# Mutating a minibinder along an extended strand of an L,D-transpeptidase domain

An extended protein strand poses two chemical problems at once. Its backbone amides and carbonyls need hydrogen-bond partners, while its side chains, some greasy and some charged, each need suitable neighbours. The site here combines such a strand with nearby loops, on the L,D-TPase catalytic domain-containing protein from an Anaerolineaceae bacterium.

Target sequence: MTEIEYHVQAIHLRFIQPEEFEPISPEVNPSDKRIDVSIALQTLTAYENDRVVLKTKVSTGIPDRRNIPGLISTNTPTGEFHVYSKMPSKHMGDGQLTSDLEAYKLPGVPWTTFFAPNGVAFHGTYWHDNFGMMMSHGCVNMRTEEAKWIFRWTTPVSAPEIWEQTGYGTLVIVK

The starting minibinder, 81 residues long: GTAHIENEEDLKRLANRIGQETKEELERESGLPVKYQVDYDSISFEEDEEKGEAELTFQVFFNFSNLSLLVVPFLVHLRRR

Structure prediction before any mutation:
Amino acid sequence: MTEIEYHVQAIHLRFIQPEEFEPISPEVNPSDKRIDVSIALQTLTAYENDRVVLKTKVSTGIPDRRNIPGLISTNTPTGEFHVYSKMPSKHMGDGQLTSDLEAYKLPGVPWTTFFAPNGVAFHGTYWHDNFGMMMSHGCVNMRTEEAKWIFRWTTPVSAPEIWEQTGYGTLVIVK
Amino acid sequence: GTAHIENEEDLKRLANRIGQETKEELERESGLPVKYQVDYDSISFEEDEEKGEAELTFQVFFNFSNLSLLVVPFLVHLRRR
């Protein structure tokens, strides 16, 4: 089609002040920060050395015991990971290349901190409040204010002029 | 507005044009320099071939004088003329 009429809307605008990027506990050595996620308990615990600085309920991936080639599992992966990227806002899609699973789009997902392959991240949640229950497609869904806290607390440190901050960061253990 | 859309690169050009036009409007309204960045990985395009309509979504980051950040998710409704 050579010529197309279009109309533009802006939706879910977020104005973010620079103080919202202020790092939390920047004086603590980055190697002394760790996040533990318990899938069984649906909890996240953040440590500075052996001191708990946050403990909260989260929502991890809905169990998917099928191993279908070409289909991304909804399970939250277990193992040892490191934060590698963060974005103050992320459009999330289902990325599905095969049939059967319901397609979804999540525009403007707030305070996204990526730690595992296939875009698995801690992030805020505006579409449900069922924390302590498995609800996601692999990500660790958090209350938005707590996802913001994780975003600010973890390394690498981000800033308002950096729309995606990459780097080797905070240790994340999922069990 | 109007646009020529045949492929993925045309979608990226449209997204960037919208970002640039929005940057210019924001500069006029605020009186501050504004930088923008289109999140090209966020681009999603869905067609309704029966109606000759489509929907393009993406987000753009706008930074005001290296201080404040505005994140704008755009929804673009496209229709054949």

All structures and binding changes described here are computed predictions, untested by experiment.

In the starting model, the binder's first and fifth strands pair with the target's N-terminal strand. A script chooses mutations in the binder, and each design is built from the running best and compared with it.

## Design 1: Leu70→Gln/Phe74→Trp

Both mutations fall in the binder's fifth strand, where Leu70 rests against target Leu13 and Phe15, and Phe74 against target Val8 and Ala10. The predicted effect is negative, so the starting design stays.

The variant cannot be placed reliably on the target. A polar amide may suit the greasy patch poorly, or the indole may be too large, but the two cannot be separated here.

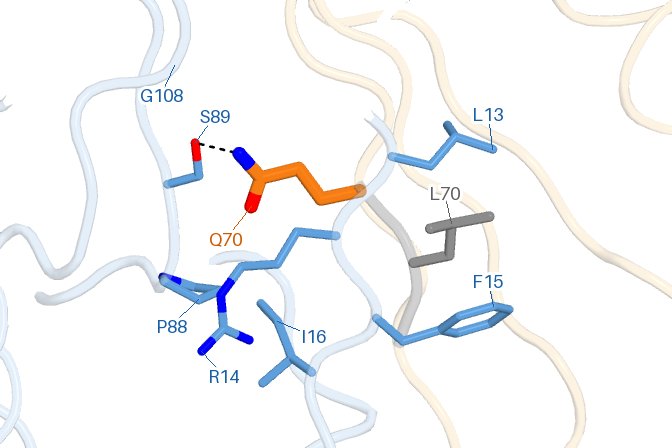
Leu70→Gln, with the old side chain in gray, the new one in orange and target residues, including Leu13 and Phe15, in blue. Each close-up shows one of several predicted models, with close polar atoms joined by dashes; the text goes by what most predictions agree on, which may be fewer bonds.

## Design 2: Ile5→Ala/Leu70→Phe

Binder Ile5, in a loop, touches target Ile4, while binder Leu70 meets target Leu13 and Phe15. Together the mutations have a negative predicted effect and are dropped.

Again no dependable binding geometry emerges. Alanine may leave target Ile4 less covered, though either mutation could be responsible.

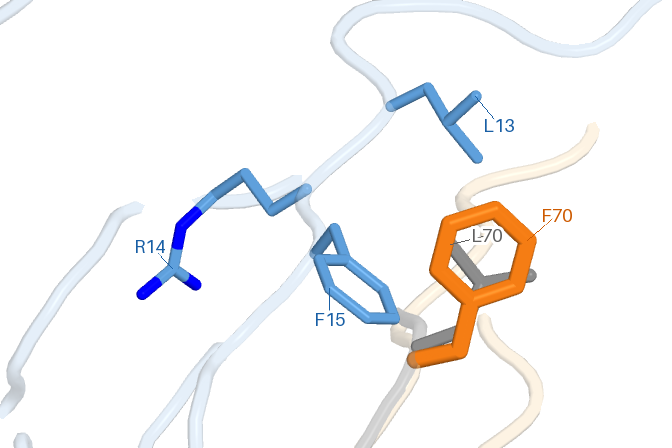
Leu70→Phe beside target Leu13, Arg14 and Phe15.

## Design 3: Asn63→Leu

In the binder's fourth strand, Asn63 hydrogen-bonds to the backbone of target Pro160 and touches target Glu161. The predicted effect is strongly positive, making this the running best.

Leucine gives up the hydrogen bond and nestles against both residues, while binder Leu67 gains contact with target Pro18. The proline ring and the glutamate's methylenes offer nonpolar surface, which leucine can probably cover without the cost of stripping water from an amide.

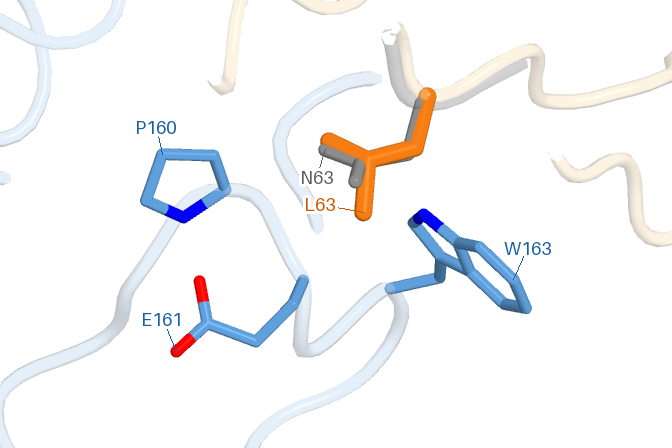
Asn63→Leu with target Pro160, Glu161 and Trp163.

## Design 4: Leu70→Phe/Leu75→Ile

In the running best, binder Leu70 touches target Phe15, and binder Leu75 pairs its backbone with target Gln9. Predicted binding is essentially unchanged, and neither mutation is kept.

Phe70 spreads across target Leu13, Arg14 and Phe15, while Ile75 retains the pairing and reaches target Ile11. The added contacts bring no evident benefit. Tolerance of Phe70 here casts suspicion on Ile5→Ala in design 2, although the surrounding sequence differs.

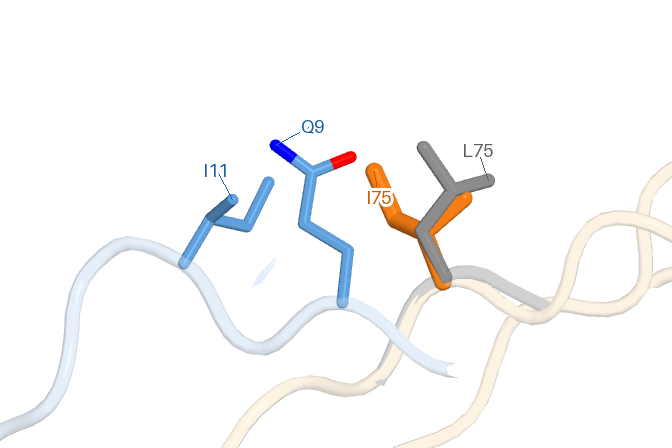
Leu75→Ile next to target Gln9 and Ile11.

## Design 5: Leu67→Gly

Leu67, early in the binder's fifth strand, leans on target Pro18. Removing its side chain has a negative predicted effect, so leucine stays.

Glycine only grazes target Pro18 and Pro160. The likely cost is lost hydrophobic contact, perhaps compounded by a more flexible strand.

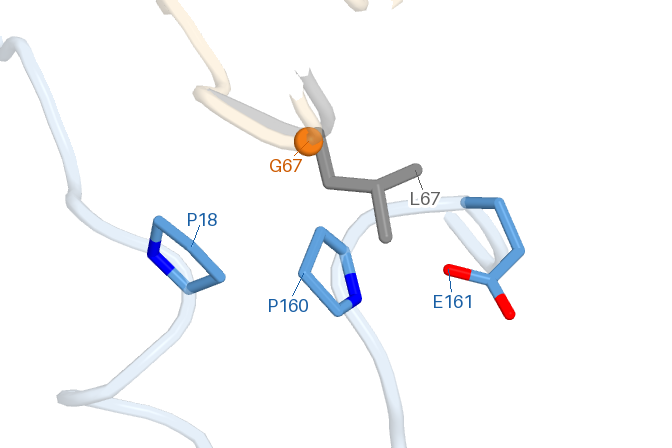
Leu67→Gly with target Pro18, Pro160 and Glu161.

## Design 6: Leu78→Tyr

Farther along that strand, binder Leu78 lies against target Ile4 and Tyr6. The prediction is neutral, and the running best stands.

Tyrosine touches the same residues, which suggests that an aromatic ring and an aliphatic chain cover this patch about equally well.

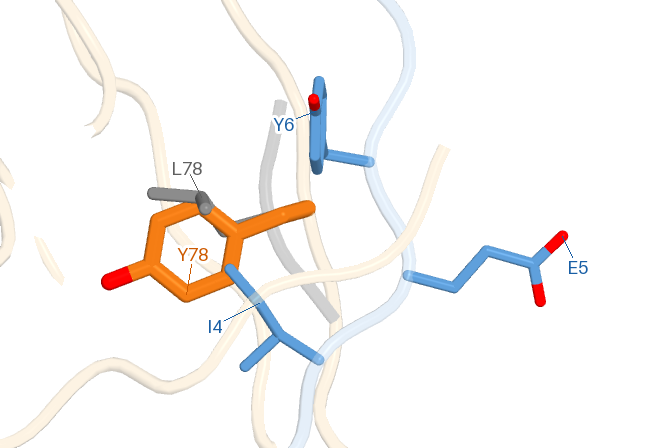
Leu78→Tyr alongside target Ile4, Glu5 and Tyr6.

## Design 7: Leu63→Tyr

Binder Leu63 sits against target Pro160 and Glu161. With tyrosine there, the predicted effect is strongly negative, and leucine is retained.

No trustworthy pose is available to explain the loss. Since asparagine and leucine both fare better, the longer, rigid phenol side chain may not fit beside this target loop.

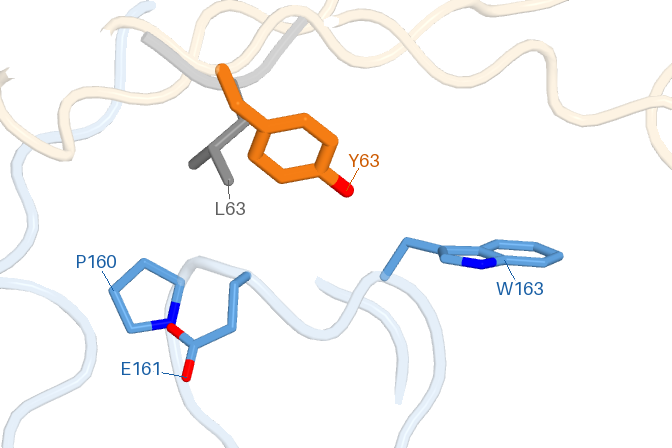
Leu63→Tyr near target Pro160, Glu161 and Trp163.

## Design 8: Arg79→His

Arg79 ends the binder's fifth strand, pairing with the backbone of target Glu5 and hydrogen-bonding to target His7. The mutation makes no appreciable predicted difference and is set aside.

Histidine loses the bond to His7 but preserves the backbone pairing, which is probably the more important interaction.

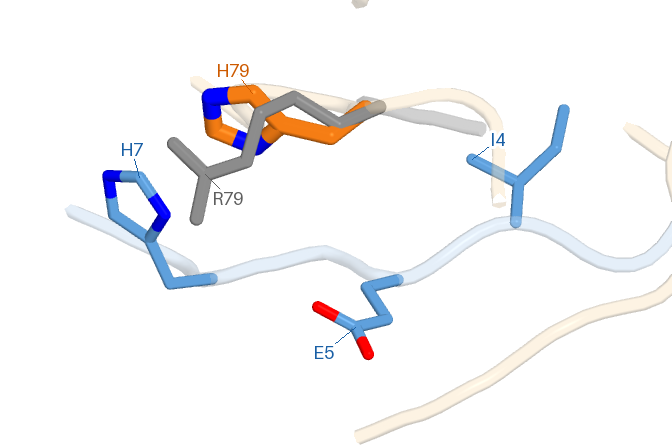
Arg79→His with target Ile4, Glu5 and His7.

## Design 9: Gly1→Tyr

Gly1 opens the binder's first strand and forms a backbone hydrogen bond with target Tyr6. A large negative effect is predicted, so glycine remains.

The variant's placement is too uncertain to read contacts from. A bulky ring may crowd the area around target Tyr6 and disturb the strand pairing.

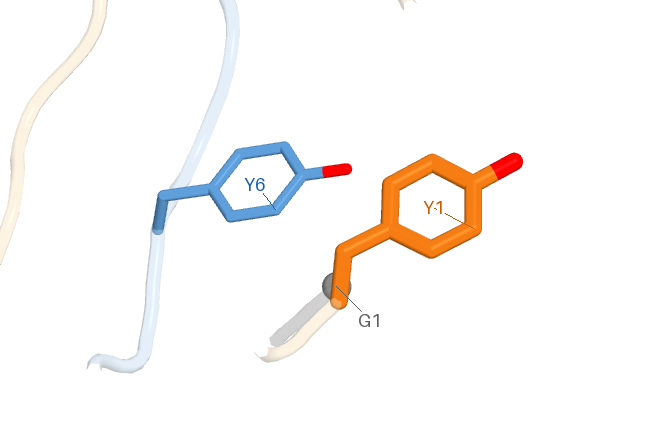
Gly1→Tyr beside target Tyr6, with the variant laid onto the earlier design's pose.

## Design 10: Arg81→Ser

The binder's C-terminal Arg81 touches target Glu3 and Glu5, forming both a salt bridge and a backbone hydrogen bond with Glu3. The predicted effect is neutral, and the mutation is not carried forward.

Serine keeps the backbone pairing and the Glu5 contact, trading the salt bridge for another hydrogen bond to the Glu3 backbone. Elsewhere, binder Thr2 meets target Glu5, and binder Asp41 comes near the like-charged target Glu164. A salt bridge at a chain end may simply be worth little.

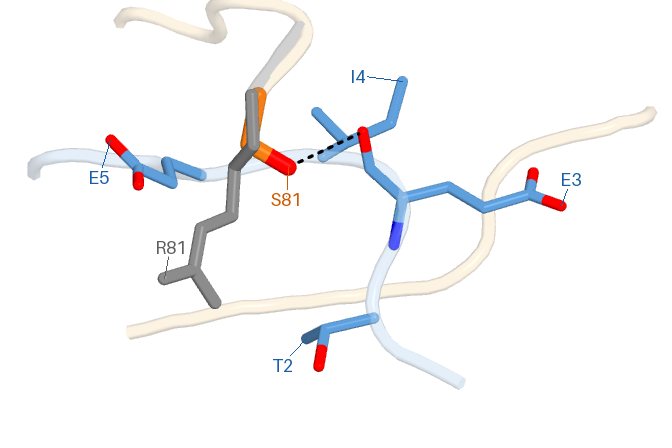
Arg81→Ser with target Thr2, Glu3, Ile4 and Glu5.

## Design 11: Arg17→Phe

From the binder's helix, Arg17 lies against target Tyr6 and hydrogen-bonds to it. Predicted binding holds steady, leaving the running best in place.

Phenylalanine hardly reaches Tyr6, while binder Leu75 picks up contact with target Gln9. The arginine's interaction appears dispensable.

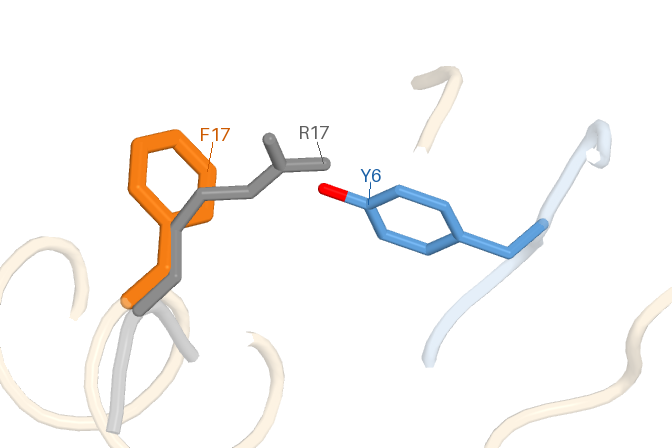
Arg17→Phe near target Tyr6.

## Design 12: Ser44→Asp/Arg80→Leu

Ser44, in the binder's third strand, has no consistent target partner, and Arg80, in its tail, touches target Ile4. The pair has a positive predicted effect and becomes part of the running best.

Asp44 forms a salt bridge with target Lys105, and Leu80 keeps the Ile4 contact. Binder Thr2 gains a hydrogen bond to target Glu3 and binder Leu75 settles against target Gln9, while binder Arg81 leaves target Glu5. Charge pairing and a greasier neighbour for Ile4 are both plausible contributors, but neither is isolated.

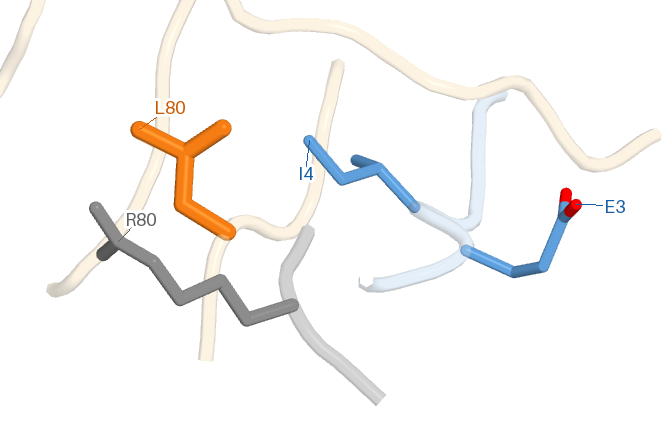
Arg80→Leu beside target Glu3 and Ile4.

## Design 13: Leu80→Phe

Binder Leu80 now covers target Ile4. Enlarging it is predicted to be neutral, so leucine stays.

Phenylalanine also covers Ile4, while binder Leu70 loses touch with target Leu13. Either hydrophobic side chain seems adequate in the tail.

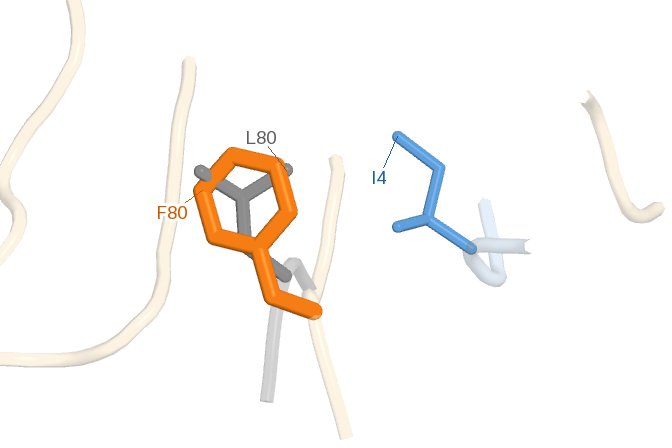
Leu80→Phe next to target Ile4.

## Design 14: Pro73→Asn

Midway along the binder's fifth strand, Pro73 pairs with the backbone of target Ile11 and touches target Ile11, His12 and Pro107. Here the predicted effect is positive, and Asn73 joins the running best.

Asparagine pairs with the backbones of both Ile11 and His12 and still touches Pro107. Binder Leu75 gains contact with target Ile11, while binder Phe74 loses target Ala10. Proline has no backbone NH to donate, so replacing it probably lets the strands pair more fully. The benefit may therefore owe little to asparagine's own side chain.

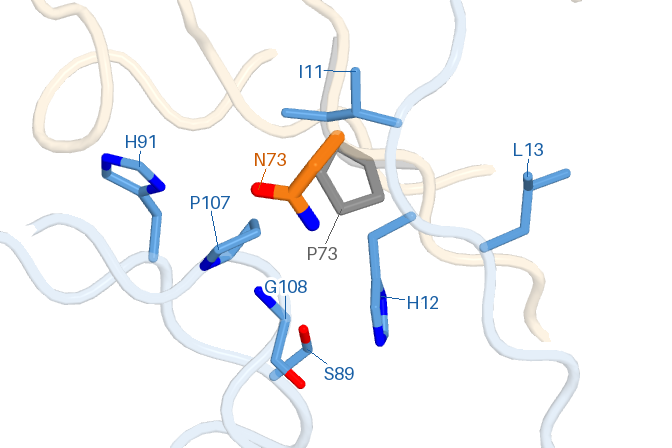
Pro73→Asn among target residues including Ile11, His12 and Pro107.

## Design 15: Leu80→Phe

With Asn73 in place, phenylalanine is tried again for binder Leu80, which rests on target Ile4. The prediction shows no real change, and the mutation is left out.

The ring maintains the Ile4 contact, while binder Phe61 loses contact with target Pro88. Extra bulk in the tail again seems to add nothing.

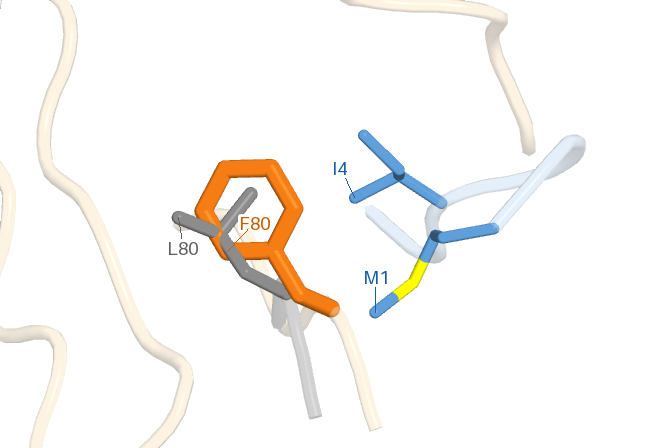
Leu80→Phe with target Met1 and Ile4.

## Design 16: Asp44→Arg/Leu75→Ile

Binder Asp44 forms a salt bridge with target Lys105, while binder Leu75 pairs with the backbone of target Gln9 and touches target Gln9 and Ile11. The combined predicted effect is neutral, so neither mutation is adopted.

Arg44 switches partners, lying against target His91 and forming a salt bridge with target Asp94. Ile75 preserves leucine's contacts, and binder Phe74 regains target Ala10. The charge reversal is probably tolerated because target charges of both signs lie within reach.

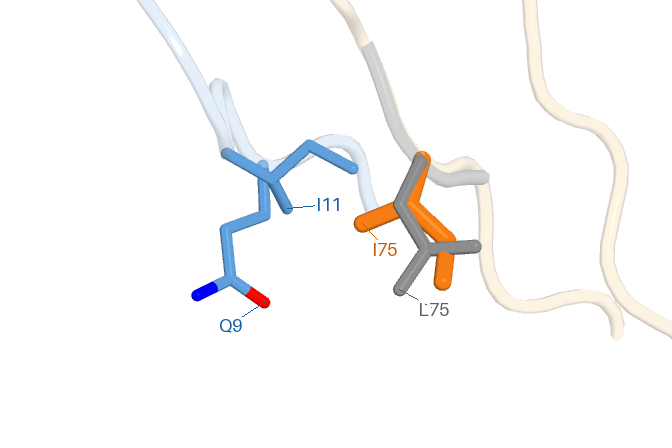
Leu75→Ile alongside target Gln9 and Ile11.

## The resulting binder

The overall best is design 14, carrying Ser44→Asp/Asn63→Leu/Pro73→Asn/Arg80→Leu. Its predicted binding is far better than that of the starting design, and its interface is modelled with confidence.

Its sequence: GTAHIENEEDLKRLANRIGQETKEELERESGLPVKYQVDYDSIDFEEDEEKGEAELTFQVFFLFSNLSLLVVNFLVHLRLR

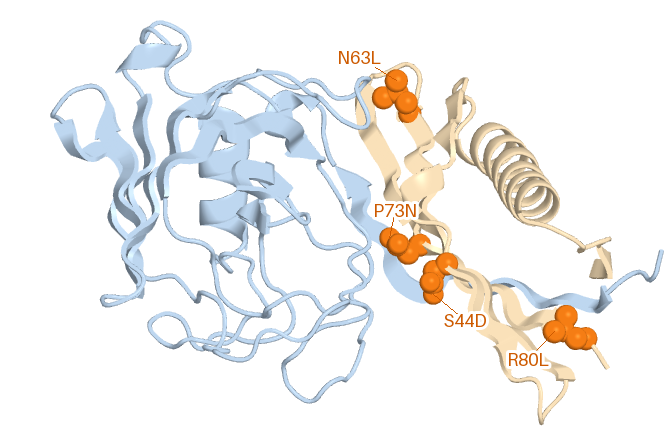
The whole final complex, with the target in pale blue, the binder in pale orange and the side chains that differ from the start as orange spheres.

## What this target wants from a binder

The predictions favor extensive backbone pairing with the target's N-terminal strand, supplied by binder positions 1 and 3 and the alternating positions from 69 to 79. Position 73 does better with asparagine than proline, probably because its backbone can donate a hydrogen bond. In between, binder Leu70, Val72, Phe74, Val76 and Leu78 cover the target's hydrophobic side chains from Phe15 back to Ile4.

The sharpest preference is at binder position 63, against target Pro160, Glu161 and Trp163, where medium-sized, nonpolar leucine is favored well above asparagine or tyrosine. Leucine at 67 is also worth keeping over target Pro18. Aspartate at 44, near target Lys105, and leucine at 80, over target Ile4, are favored as a pair, although arginine at 44 and phenylalanine at 80 appear acceptable. Binder positions 17, 75, 78, 79 and 81 tolerate the replacements tried.

The predictions argue against tyrosine at binder position 1 or 63 and against glycine at 67. More tentatively, because these mutations came in pairs, they also discourage shrinking Ile5, making Leu70 polar or enlarging Phe74.